The binder covers a stretch of a bacterial DUF4160 domain-containing protein where a strand runs through a short loop into a helix. The surface has hydrophobic side chains in the middle, exposed backbone along the strand, and polar and charged residues around the edges. The binder, a 71-residue helical miniprotein, lays its first two helices across it.

Target sequence: MPVVFEKDGYKFFFYSNDHRPVHVHVRHGDGEAVFDVEDGVELRESQSMKVNELSRAQRLAREHRQLIVEKWYEHLG

Starting binder sequence: MGYEELADEMLEFIHSTKNPTIKRKIKKAFSALLLAMDEFEGEPSEETLRKLRRVMRESREALEELKAEDQ

All structures here are predictions, and every effect on binding is inferred from computed assessments of their interfaces, not measured.

At the start, the binder's first helix sets Ala7 against the target's Val51 and Leu11 against its Leu54, while His15 hydrogen-bonds to its Ser46. From the second helix, Lys27, Phe30, Ser31, Leu34, Leu35 and Asp38 span the target from the strand to Arg59 and Arg62. This design is the current lead until a candidate outscores it. Mutations always refer to the binder.

## Candidate 1: K27V, S31R, L34F, D38P

With K27V, S31R, L34F and D38P together, predicted affinity is lower than the starting design's. Val27 loses the lysine's hydrogen bond to the target's Arg44 backbone. Arg31 bonds to the target's Leu43 backbone but gives up the serine's bonds to Val41 and Gln58. Pro38, a poor fit for a helix, cannot keep the salt bridge to the target's Arg59. Phe34 reaches more of the hydrophobic patch, but the binder shifts, and its Leu11 and Leu35 lose their hold. The lost polar anchors plausibly contribute.

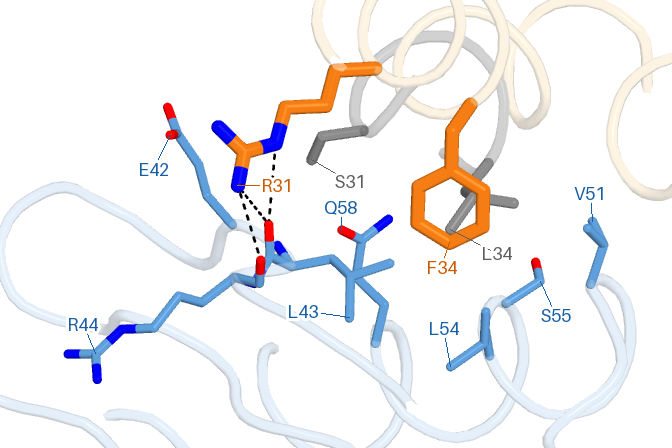
L34F and S31R near the target's Leu43, Val51, Leu54 and Gln58, with old side chains in gray, new ones in orange and target residues in blue. Here and below, any dashes link polar atoms that lie close in one sampled model; the discussion ignores those that don't recur across predictions.

## Candidate 2: L11Y, L34V, L35I, D38I

The combination of L11Y, L34V, L35I and D38I scores far below the current lead. No reliable binding arrangement emerges, so only the old contacts can be read. Leu11 and Leu34 both rested on the target's Leu54, Leu35 lay along its Arg62, and Asp38 paired with its Arg59. Reshaping that packing while removing a charge pair may be too much at once.

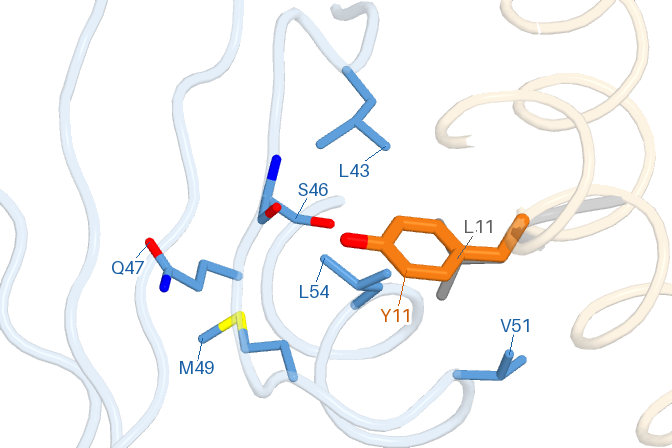
L11Y, overlaid on the earlier pose, near the target's Met49, Val51 and Leu54.

## Candidate 3: A7V, L11D

Carrying A7V and L11D, this candidate is expected to be a much weaker binder, and its placement is uncertain. Aspartate puts a charge where leucine met the target's Leu54, which is usually costly. Valine also adds bulk where Ala7 already touched the target's Val51, so either mutation could be responsible.

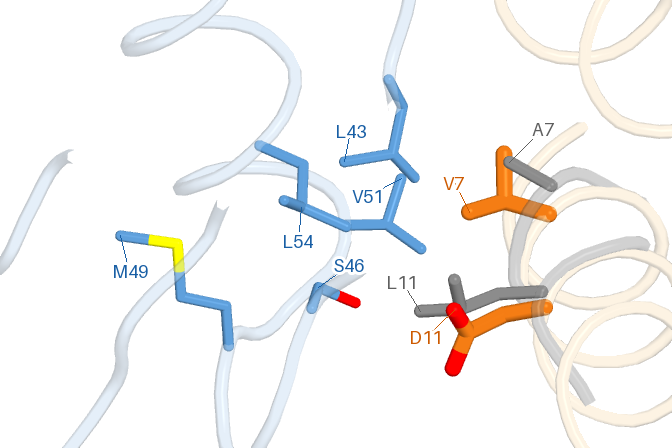
L11D and A7V, overlaid on the earlier pose, near the target's Val51 and Leu54.

## Candidate 4: A7V, K27E

Pairing A7V with K27E sends predicted affinity far lower, with no trustworthy complex. Glutamate might seem a natural partner for the target's Arg44, but Lys27 bonded to that residue's backbone, and a carboxylate cannot replace it as a hydrogen-bond donor. A7V, shared with the previous candidate, is also a suspect.

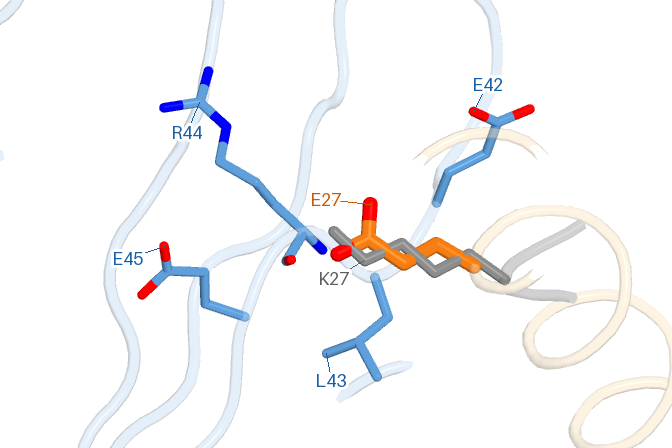
K27E near the target's Leu43 and Arg44.

## Candidate 5: L34Y

L34Y alone scores far below the current lead. Leucine fitted against Leu54, Ser55 and Gln58 on the target's helix, whereas the tyrosine version finds no dependable position. Phenylalanine did dock from this site in Candidate 1, though in a shifted complex with other mutations. A large ring tipped with a hydroxyl is probably hard to accommodate.

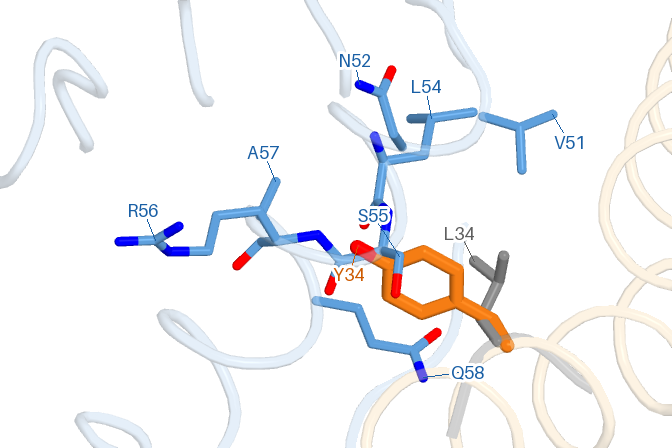
L34Y, overlaid on the earlier pose, near the target's Leu54, Ser55 and Gln58.

## Candidate 6: F30Y

F30Y is expected to make a far weaker binder. Phe30 sits against the target's Leu43 and Leu54, and adding just a hydroxyl leaves the complex without a convincing structure. That group may lack room, or may be buried without a hydrogen-bond partner.

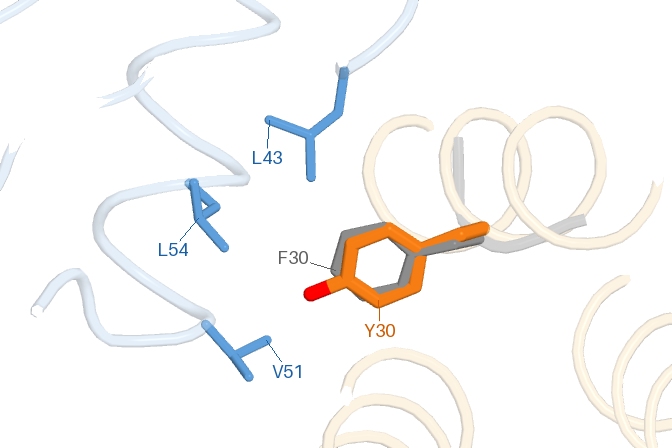
F30Y near the target's Leu43, Val51 and Leu54.

## Candidate 7: E4M, R50A

With E4M and R50A, predicted affinity is higher, and this design becomes the current lead. Glu4 had no stable contact, but the flexible, nonpolar Met4 reaches the target's Val51. The binder's position 50, in its third helix, is out of contact before and after. Meanwhile, Ser31 trades the target's Val41 backbone for that of Leu43, and Leu34 loses a backbone bond to the target's Ser55. Extra hydrophobic coverage is the likeliest explanation, although an indirect effect of R50A cannot be excluded.

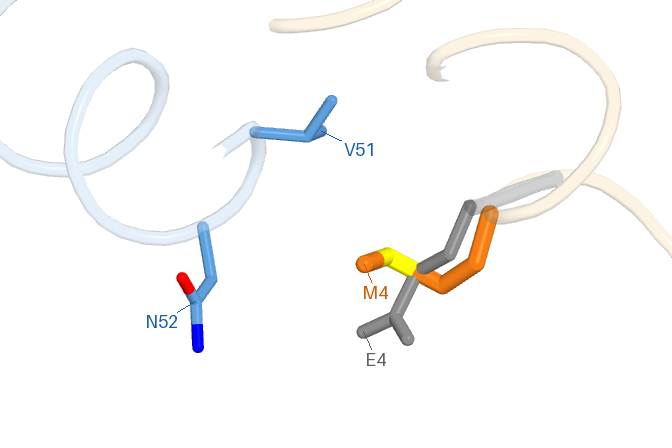
E4M near the target's Val51 and Asn52.

## Candidate 8: K27L

Adding K27L gives a design that scores above the current lead and replaces it. Leucine gives up the hydrogen bond to the target's Arg44 backbone but still lies against that residue, and now meets its Leu43 too. The gain comes even though the binder's His15 loses its bond to the target's Ser46. Nonpolar contact at position 27 appears to be worth more than the lysine's bond, and removing a positive charge beside an arginine may also help.

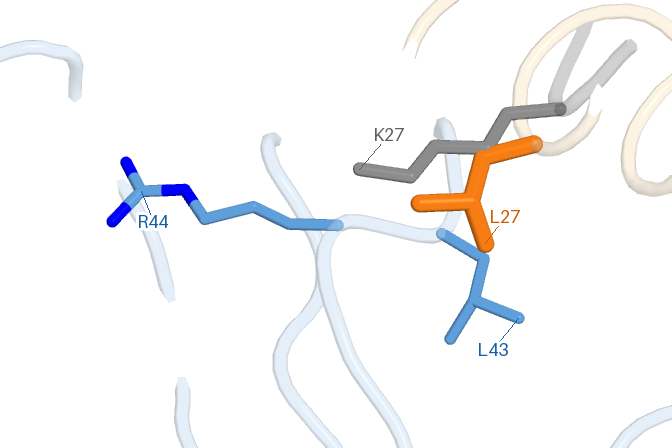
K27L near the target's Leu43 and Arg44.

## Candidate 9: D8A

D8A leaves predicted affinity essentially unchanged. Aspartate and alanine both merely graze the target's Val51, and the binder's Leu11 slips off that valine without evident cost. The current lead stays.

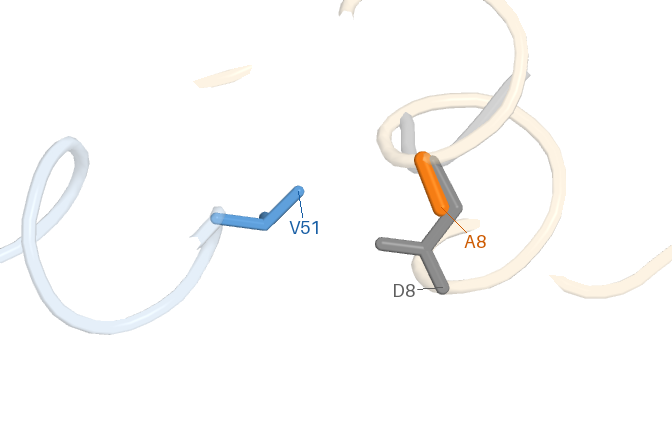
D8A near the target's Val51.

## Candidate 10: L11F, K28R

Together, L11F and K28R score far below the current lead. Phe11 keeps the leucine's contacts with the target's Val51 and Leu54, and Arg28 forms a salt bridge with its Glu42, which lysine only brushed. These contacts do not explain the drop. The rigid ring may fit less well, but that is conjecture.

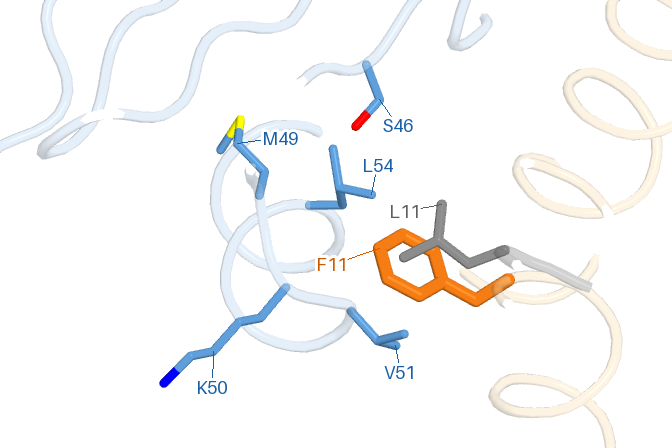
L11F near the target's Met49, Val51 and Leu54.

## Candidate 11: D8N

The D8N candidate scores about level with the current lead and is not kept. Asparagine, like aspartate, only skims the target's Val51. Together with D8A, this suggests that the charge at position 8 matters little.

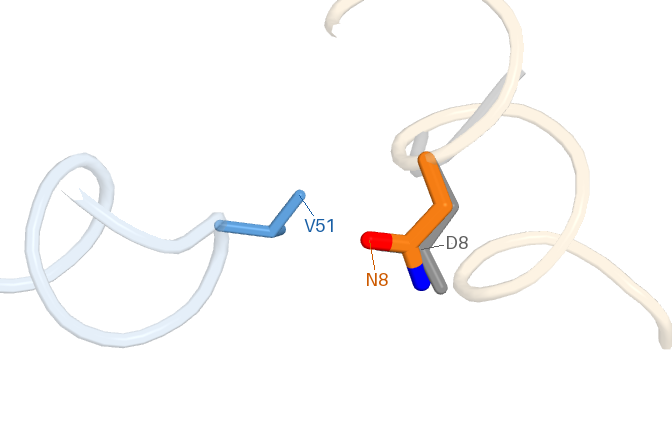
D8N near the target's Val51.

## Candidate 12: F30H

Predicted affinity is much lower with F30H. In the current lead, Phe30 nestles against the target's Leu43, Val51 and Leu54, and the smaller, more polar histidine hardly reaches them. The binder's His15 regains hydrogen bonds to the target's Ser46, but these do not compensate. Both this result and F30Y suggest that the site needs a wholly nonpolar side chain.

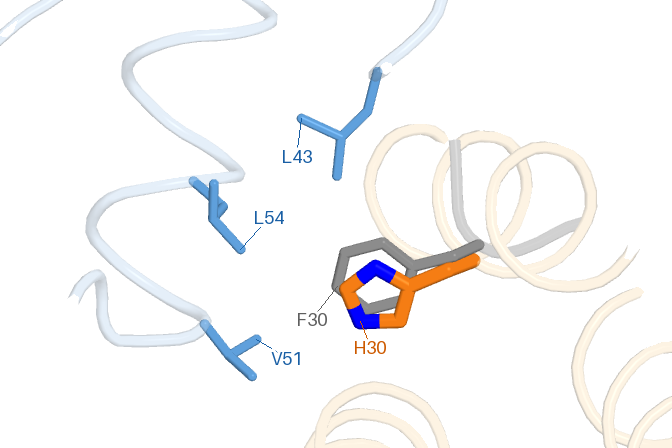
F30H near the target's Leu43, Val51 and Leu54.

## Candidate 13: L35V, G42R

L35V with G42R is expected to bind about as well as the current lead, which remains in place. Valine still touches the target's Arg62, and the new Arg42 lies against its Arg59, which glycine scarcely approached. These edge positions may be tolerant, or the effects may cancel.

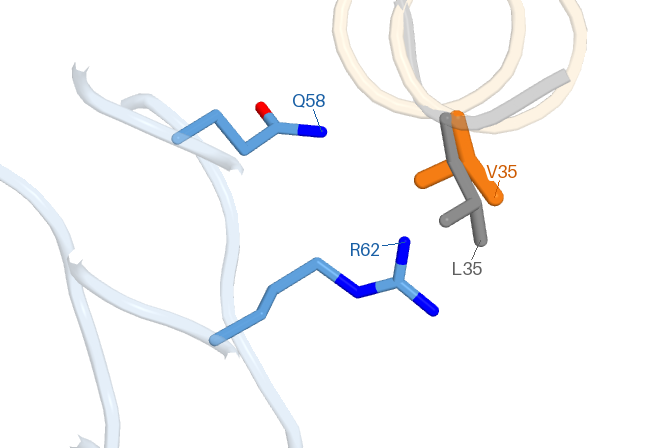
L35V near the target's Gln58 and Arg62.

## Candidate 14: M4Y, L11F, K28E, D38L

Combining M4Y, L11F, K28E and D38L yields a far weaker predicted binder with no well-defined placement. Rings replace two side chains that met the target's Val51, Glu28 brings negative charge toward its Glu42, and Leu38 cannot form the salt bridge to its Arg59. L11F has now appeared in two large drops, though never alone.

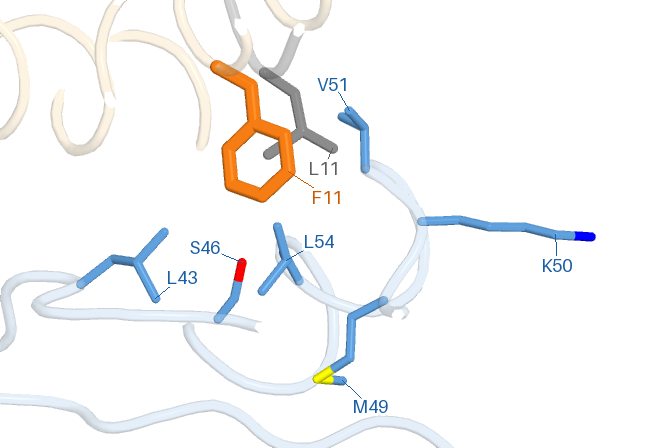
L11F near the target's Leu43, Val51 and Leu54.

## Candidate 15: D8E, H15Y, K18R, G42R

The set D8E, H15Y, K18R and G42R scores above the current lead and takes over. His15 had only faint contact with the target's Ser46. Tyr15 hydrogen-bonds to it, lies across Ser46 and Gln47, and bonds to the Met49 backbone. Glu8, longer than aspartate, now rests on the target's Val51. The binder's Arg18 makes no stable contact, and its Arg42 sits near the like-charged Arg59 of the target. Tyr15 is the most plausible source of the gain, since a ring with a hydroxyl suits this polar loop, but no candidate isolates it.

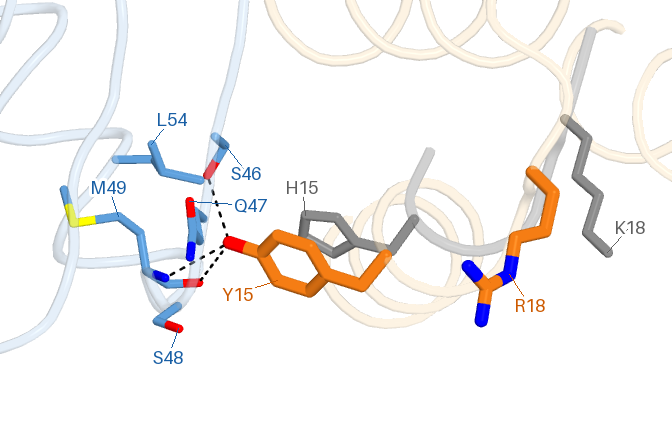
H15Y and K18R, with the target's Ser46, Gln47 and Met49.

## Candidate 16: L11I, S31N

With L11I and S31N, predicted affinity is lower, so neither is carried forward. Ile11 retains the target's Val51 and Leu54 but loses its Lys50. Asn31 keeps the serine's bonds and adds one to the target's Val41 backbone, while Asp38 gains a salt bridge to its Arg62. However, the binder's Lys28 comes off the target's Glu42, and its Leu34 comes off Gln58. Looser packing may outweigh the added polar contacts.

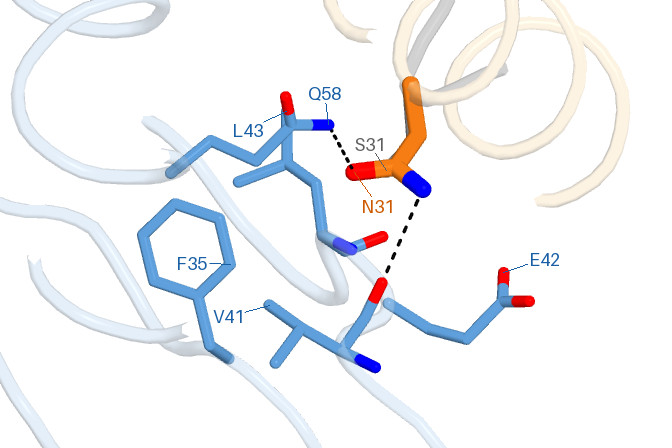
S31N near the target's Val41, Glu42, Leu43 and Gln58.

## What this target wants

The best design is Candidate 15, which carries E4M, D8E, H15Y, K18R, K27L, G42R and R50A. Its modelled interface is confident, and it is expected to be a far stronger binder than the starting design.

Final binder sequence: MGYMELAEEMLEFIYSTRNPTIKRKILKAFSALLLAMDEFEREPSEETLAKLRRVMRESREALEELKAEDQ

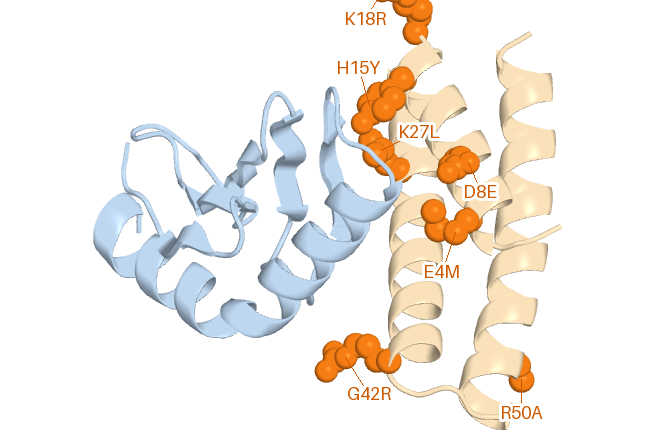
The final complex, with the target in pale blue, the binder in pale orange and the side chains that differ from the start as orange spheres.

The predictions favor well-fitted nonpolar coverage of the target's Leu43, Val51 and Leu54. Single mutations give the firmest evidence, supporting the binder's Phe30, Leu34 and Leu27. Evidence from combinations supports keeping Leu11 and a small Ala7, with Met4 extending the contact.

Around that center, the favored design uses Tyr15 to engage the target's loop, Ser31 to bridge its strand and Gln58, and Asp38 to pair with its Arg59. Binder positions 8, 35 and 42 appear more forgiving.

The predictions argue against polar rings at binder position 30 and tyrosine at 34. Less directly, they discourage replacing Leu11 or removing the acid at 38. An extra hydrogen bond or salt bridge is no guarantee of higher predicted affinity when the hydrophobic center changes too.